Student: The target is a putative UPF0189 family protein from Octadecabacter arcticus, possibly a single domain of it: MITAKLGDITKIPAQAIVNSANPSLLAGGGVCGAIHRAAGPQLELSCRAIDCIKPGKAVMTNAFELPAEYVIHAVGPRYMDGNRGEADVLAQTYRSICQLVEEHRITSISIPSIETGIYRFPLDLAAEIAIVTLRKFVPESLNATFICFDDATLAAYAERLK

The starting binder is this nanobody: QVQLVETGGGLVQAGGSLRLSCATSGFTLSENSSGWYRQAPGKERELVASIRRSGSPVYADSVKGRFTISRDNAKNTISLEMNSLKPDDTAVYYCNIFDHDTGAYLNWGQGTQVTVSS

Backbone model:
């Protein structure tokens, strides 16, 4: 079941919370910064111990003070002009999330709109890639919720959910 | 099959020292981050020390200056030298490797018990 709603991803309980992470996995701006602040300082220590990961990859940590068991740190592409494989890398990012969900038998996830804020990935294209990829690779039993910060983001995801 | 075997735990008095060893097989240490974790009764497992792929270490604040992590790629071992042990260091100690290809830690082993008496 894939759904979308308005909300604050740091306050909505789920088994895993997806973080729109940068390659260093350290605290940044936007939703990444909010997740690190809500989780407390142990999240960044765990991320430092892992080292950097490449765009298209995802890694899992404890969620610490967040209302979840895990954080899935997903590193999407920086959007440049759309001609450098950005769409393929974002699809691979979601596939990496799906792999972790399957391997760890995760039953509920909260997902932000990956890379559509500071990195300026076009919102409609990002939503399409996210939903198509999740529909292809996640089990029917997974409860996946896109937690949207504003009405424009919600509309983009809701339209593509049907 | 990848194997992680922790040894070197035991009972020691406060102020004492122990050296933990982790024998690894079936995995390349130099291409992945690896380290030591611990879990005390009723608490969650926490990072103690890690060596990143670059070779640089990361330590929890509670052990800085007292513990030293090292890696021997040729012998496939990860070691933790623990000095100035305190009763609060009492825990089961686990080693693990973070698999950068899968994005997750390997399966946790049995660990080795460290008990620090006052």

How does it sit?

Tutor: The structures and binding outcomes here are all computed, not measured. Residues are numbered sequentially along each chain, without an antibody scheme. The binder's framework L47 and CDR2 residues S50 and V58 lie against a target helix bearing L45, R48, A49 and I50. Its S33 (CDR1) and H100 (CDR3) hydrogen-bond to the backbone of the target's I50, and its R52 (CDR2) rests on D51 in the following loop. In CDR3, F98 covers the target's I50 and V59, while G103 makes a backbone-to-backbone hydrogen bond with the target strand at M60.

Student: The first candidate makes V58Y and T102W in the binder. V58 touches the target's R48, and T102, in CDR3, grazes its A58, L100 and E103. What happens?

Tutor: Predicted affinity is far lower, and no reliable pose emerges. Either aromatic ring may be too bulky, but their effects cannot be separated.

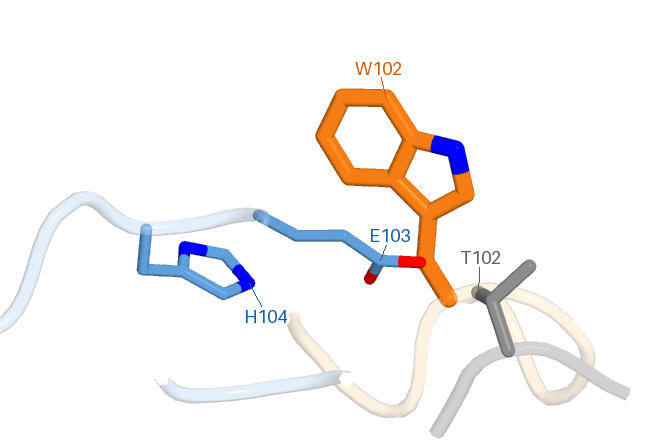
T102W near the target's E103 and H104, with the old side chain gray, the new one orange and target residues blue. These views use one predicted model apiece and draw its polar contacts as dashes; a bond that most other predictions lack is treated as absent in the text.

Student: What about V58I alone, at that contact with the target's R48?

Tutor: Predicted affinity is about the same. Isoleucine also reaches the target's L45 and A49, but the binder's S33, S50 and R52 lose contacts, which may cancel the gain. The start remains the running best.

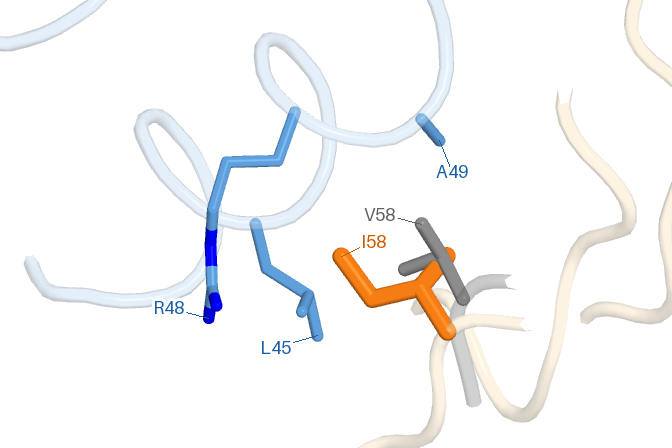
V58I beside the target's L45, R48 and A49.

Student: And R52S, replacing the arginine that rests on the target's D51?

Tutor: The modelled interaction gets weaker, with no trustworthy placement of the binder. Serine probably lacks the reach, and perhaps the charge, that suits arginine to this acidic neighbor.

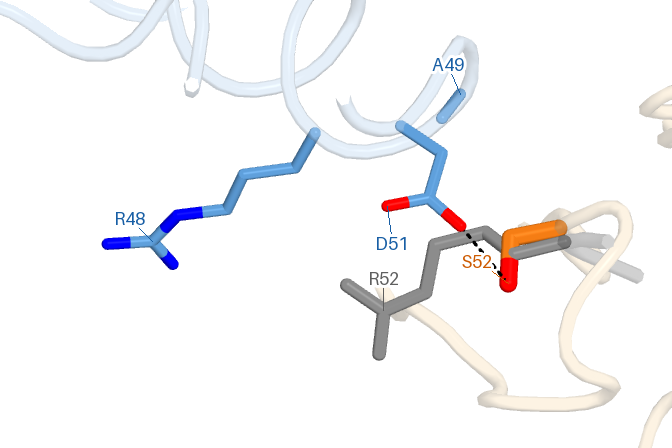
R52S with the target's R48, A49 and D51.

Student: Next come P57T, H100L and L106A. Of these binder residues, only H100 has steady contact, packing and hydrogen-bonding at the target's I50.

Tutor: Predicted affinity is higher, so all three enter the running best. The leucine only brushes the target's loop around D51, and T57 and A106 make no steady contact. However, the binder's R52 gains a hydrogen bond to the target's R48 backbone, and its R53 forms a salt bridge with D51. CDR2 may be settling better, though no single change can take the credit.

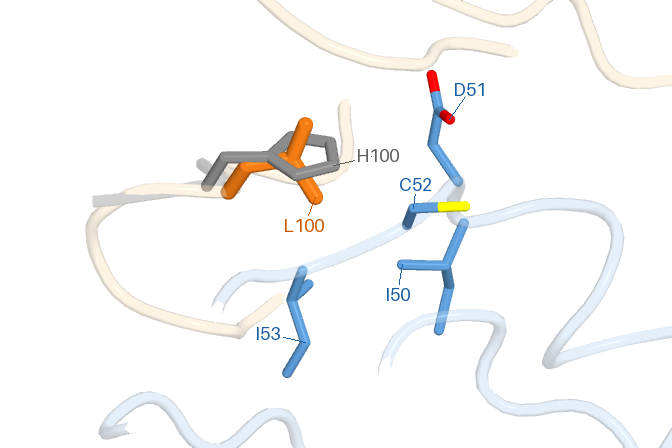
H100L beside the target's I50, D51, C52 and I53.

Student: How do S33T and R52N fare? S33 now bonds to the target's backbone at A49 and I50, and R52 holds its R48 backbone and D51.

Tutor: The modelled interaction gets much weaker. Both new residues hardly reach the target, and the binder's S50 and R53 lose hydrogen bonds too. A shorter side chain at 52 and a branched one at 33 may disturb this shared network.

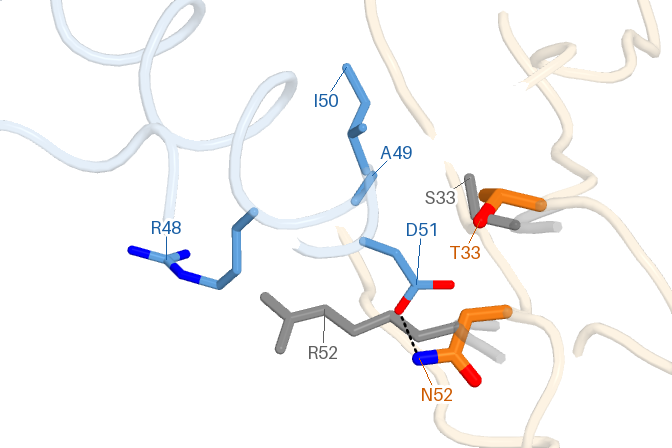
S33T and R52N with the target's R48, A49, I50 and D51.

Student: Then R52Y with R53S? Both arginines touch the target's D51, with R53 supplying the salt bridge and a bond to the C52 backbone.

Tutor: This is computed to be strongly unfavorable, and the pose is uncertain. Removing two positive charges beside an aspartate is a plausible cause.

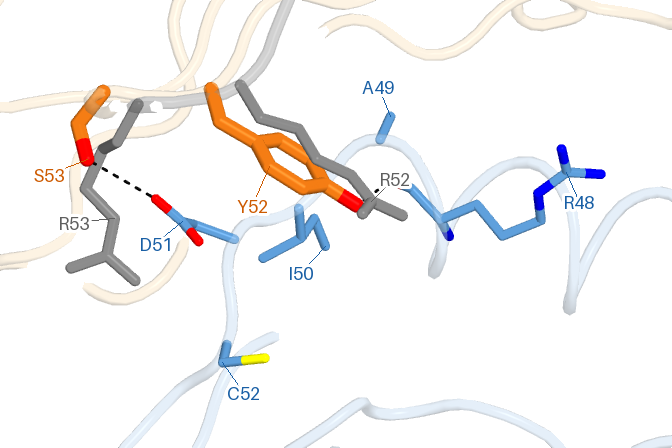
R52Y and R53S along the target's stretch from R48 to C52.

Student: Another candidate pairs R52F, at the target's R48 and D51, with F98L, over its I50 and V59.

Tutor: Predicted affinity drops sharply, and the binder finds no dependable position. Phenylalanine cannot make arginine's side-chain hydrogen bonds, and leucine offers less hydrophobic surface than a ring. Either could contribute.

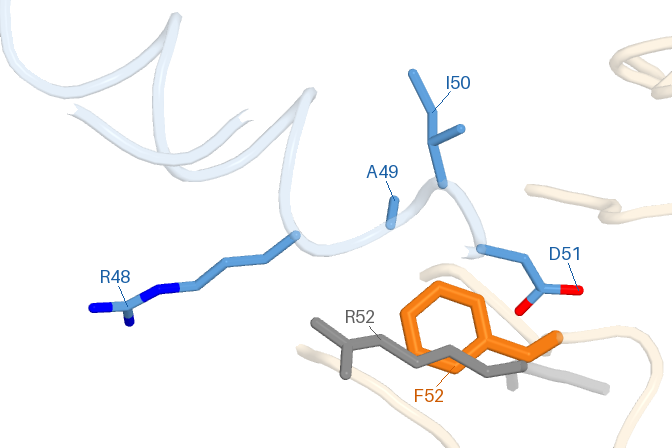
R52F near the target's R48, A49, I50 and D51.

Student: What of S33P and T102S? S33 has its bonds to the target's A49 and I50, while T102 skims the target's L100 and E103.

Tutor: The modelled interaction gets stronger, and both are carried forward. Each new residue touches only lightly, and the binder's R53 gains packing on D51 while losing its bond to the target's C52. The contacts do not explain much, though proline might steady CDR1 by restricting its backbone.

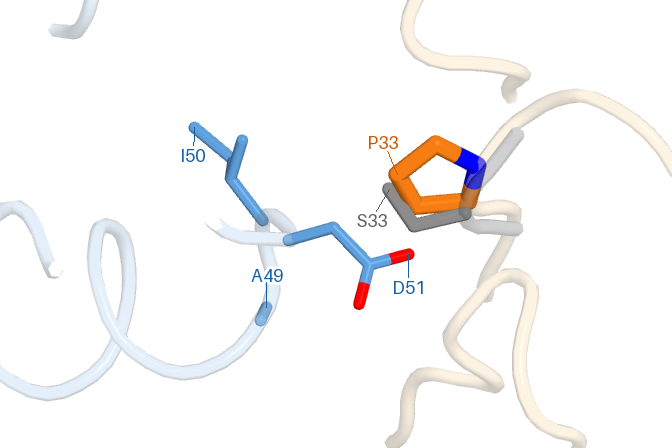
S33P beside the target's A49, I50 and D51.

Student: Now S54A and F98W. S54, in CDR2, grazes the target's D51, and F98 covers its I50 and V59.

Tutor: Predicted affinity is much lower. A54 loses touch. Tryptophan keeps both partners, but the binder's G103 loses its bond to M60, and its R52 trades the R48 backbone bond for a D51 salt bridge. The larger ring may push CDR3 off the target strand, although it is not tested alone.

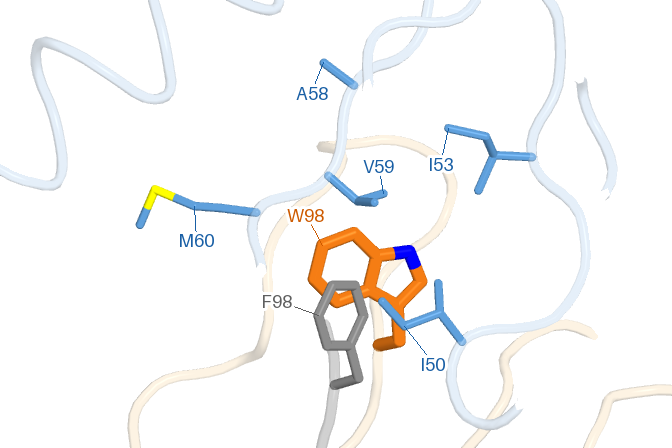
F98W among the target's I50, I53, A58, V59 and M60.

Student: And R52P with S102L? R52 engages the target's R48 and D51, and S102 lightly meets the target's L100 and E103.

Tutor: The pair is computed to be very unfavorable. The leucine makes little contact. Proline still touches D51 but cannot donate a hydrogen bond to the R48 backbone, and the binder's R53 loses contacts with D51. A new bond from its S54 to D51 apparently cannot compensate.

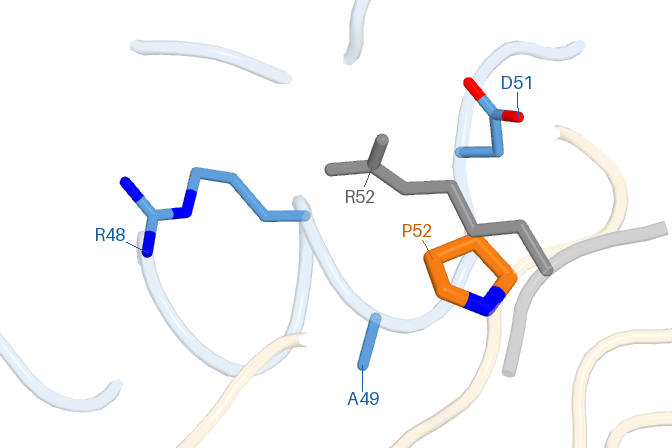
R52P with the target's R48, A49 and D51.

Student: V58I returns on the present running best, where valine still touches the target's R48.

Tutor: This time predicted affinity is higher, and the change is kept. Isoleucine spans the target's L45 and R48, and the binder's L47 gains a backbone hydrogen bond to Q42. That seems to outweigh bonds lost by the binder's S50 and R53, and the approach of its R52 to the like-charged R48. The value of one extra carbon appears to depend on the surrounding design.

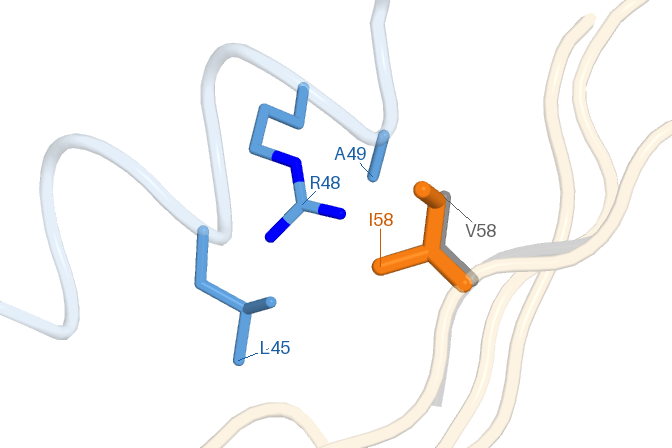
V58I against the target's L45, R48 and A49.

Student: Next are T28I, L100H and A104R. The binder's T28, in CDR1, has no steady contact. In CDR3, its L100 brushes the target's I50, and A104 brushes M60 and H104.

Tutor: The modelled interaction gets far weaker. I28 stays out of contact, and R104 only skims the target's E103 and H104. Histidine regains its bond to the I50 backbone, and the binder's R53 bridges to D51, so the contacts leave the drop unexplained.

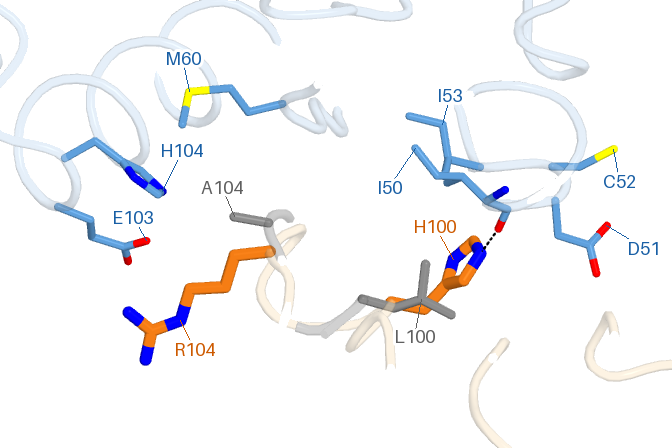
L100H and A104R with target residues including I50, D51, M60, E103 and H104.

Student: What if P33S restores the serine? The proline now packs against the target's I50.

Tutor: Predicted affinity is lower. Serine makes only glancing contact. The binder's S50 and R53 regain hydrogen bonds, but its I58 leaves the target's L45 and its L47 loses the bond to Q42. This single change suggests that proline helps seat the binder along the helix.

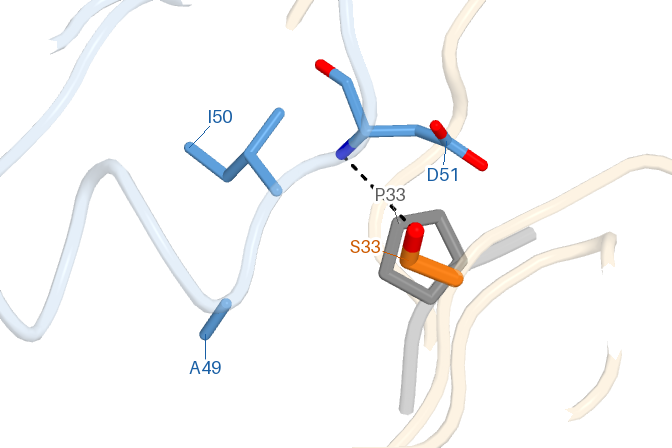
P33S next to the target's A49, I50 and D51.

Student: And L100H with A104R, without T28I? The old residues brush the target's I50, and its M60 and H104, respectively.

Tutor: Again the result is computed to be strongly unfavorable, so T28I is not needed for the drop. Histidine bonds to the target's backbone at I50 and C52, and R104 forms a salt bridge with E103, but the binder's G103 loses its bond to M60. New polar contacts must repay the cost of shedding water, and these may also strain CDR3.

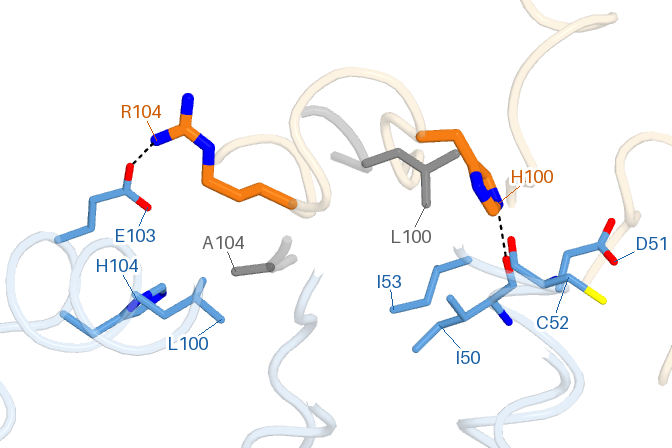
L100H and A104R with the target's I50 to I53, L100, E103 and H104.

Student: How about I58L and F98L? I58 lies on the target's L45 and R48, and F98 on its I50 and V59.

Tutor: The modelled interaction gets weaker. L58 keeps its partners and adds the target's A49, whereas L98 retains only I50. Losing V59 is the likelier cause, though the changes are not isolated.

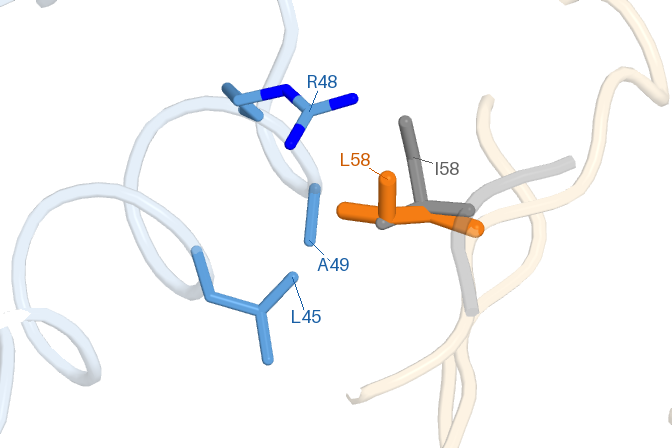
I58L beside the target's L45, R48 and A49.

Student: Now L100H and A104R come with G103L. The binder's L100 and A104 touch lightly, while G103 has the backbone bond to the target's M60.

Tutor: Predicted affinity is essentially unchanged, and the running best stays. H100 bonds to the I50 backbone, L103 packs on the target's K57 and V59, and R104 lies on the target's L100 while bridging to E103. Since the previous L100H and A104R candidate differs only at 103, leucine offsets that pair's penalty, perhaps by replacing the backbone bond with side-chain packing.

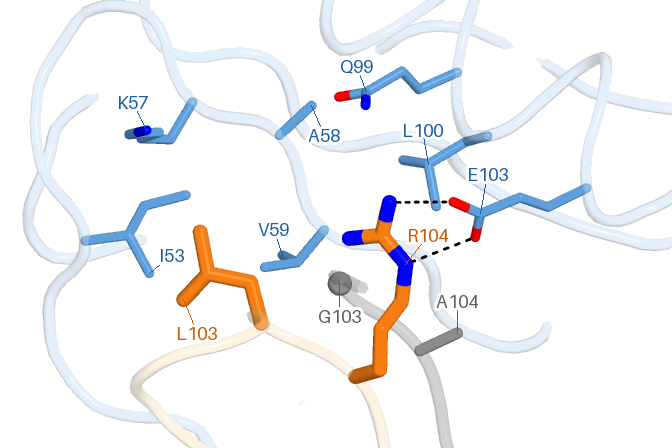
G103L and A104R near target residues including K57, V59, L100 and E103.

Student: What does F98T do to the contact with the target's I50 and V59?

Tutor: Predicted affinity falls a long way. Threonine scarcely reaches either residue, and new packing by the binder's Y105 on the target's M60 and T61 does not make up for it. This patch seems to need a large nonpolar side chain.

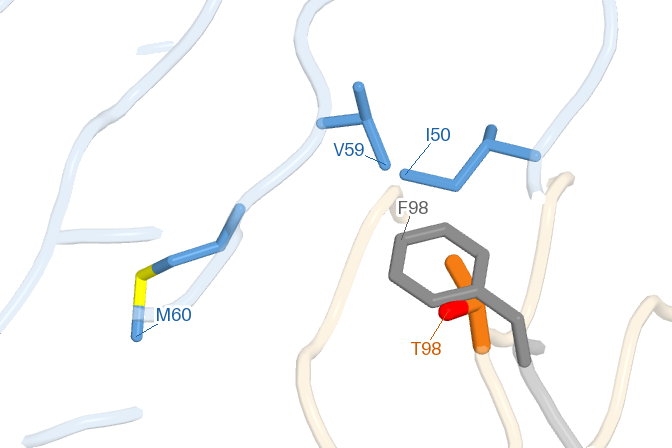
F98T with the target's I50, V59 and M60.

Student: And G103I alone, at the backbone bond to the target's M60?

Tutor: The modelled interaction gets much weaker, and no credible pose is found. Isoleucine branches next to the backbone and may not fit this loop. Leucine branches farther out, but it was tolerated alongside two other changes, so the comparison is imperfect.

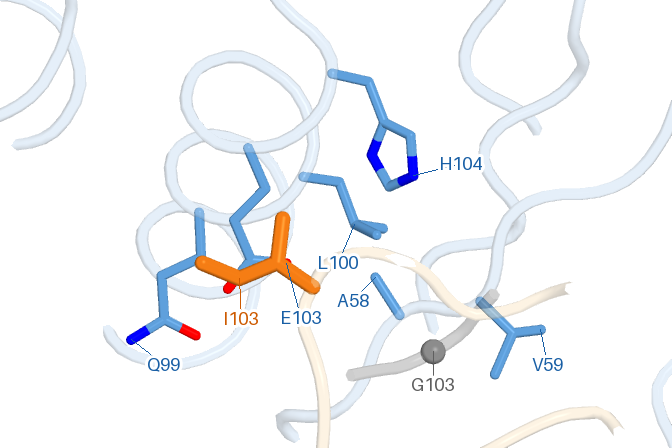
G103I laid onto the earlier design's pose, near the target's A58, V59, Q99, L100, E103 and H104.

Student: Which design is best overall?

Tutor: The one carrying S33P, P57T, V58I, H100L, T102S and L106A. Its predicted affinity is far higher than the start's, and its interface is modelled with confidence: QVQLVETGGGLVQAGGSLRLSCATSGFTLSENPSGWYRQAPGKERELVASIRRSGSTIYADSVKGRFTISRDNAKNTISLEMNSLKPDDTAVYYCNIFDLDSGAYANWGQGTQVTVSS

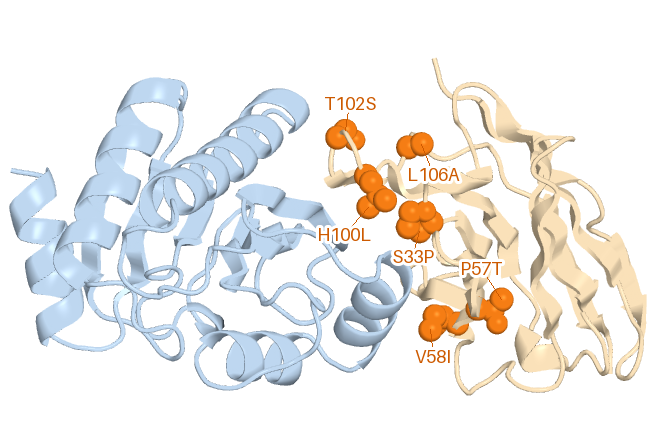
The whole final complex, with the target pale blue, the binder pale orange and side chains that differ from the start as orange spheres.

Student: So what does this target want from a binder?

Tutor: The predictions favor nonpolar cover along the target's helix: the binder's L47 and I58 over L45, and its P33 against I50. They favor phenylalanine at binder position 98 to span the target's I50 and V59, and arginine at 52 to reach the R48 backbone and D51. Glycine at binder position 103 suits backbone pairing with the target's M60, and the best design has leucine at 100 and a small serine at 102.

They disfavor replacing the binder's R52, shrinking F98 or putting isoleucine at 103. Larger rings at 58, 98 and 102 also fare poorly, though only in combinations. Extra hydrogen bonds and salt bridges from CDR3 bring no predicted gain by their mere presence, so judge each change by what the rest of the interface keeps.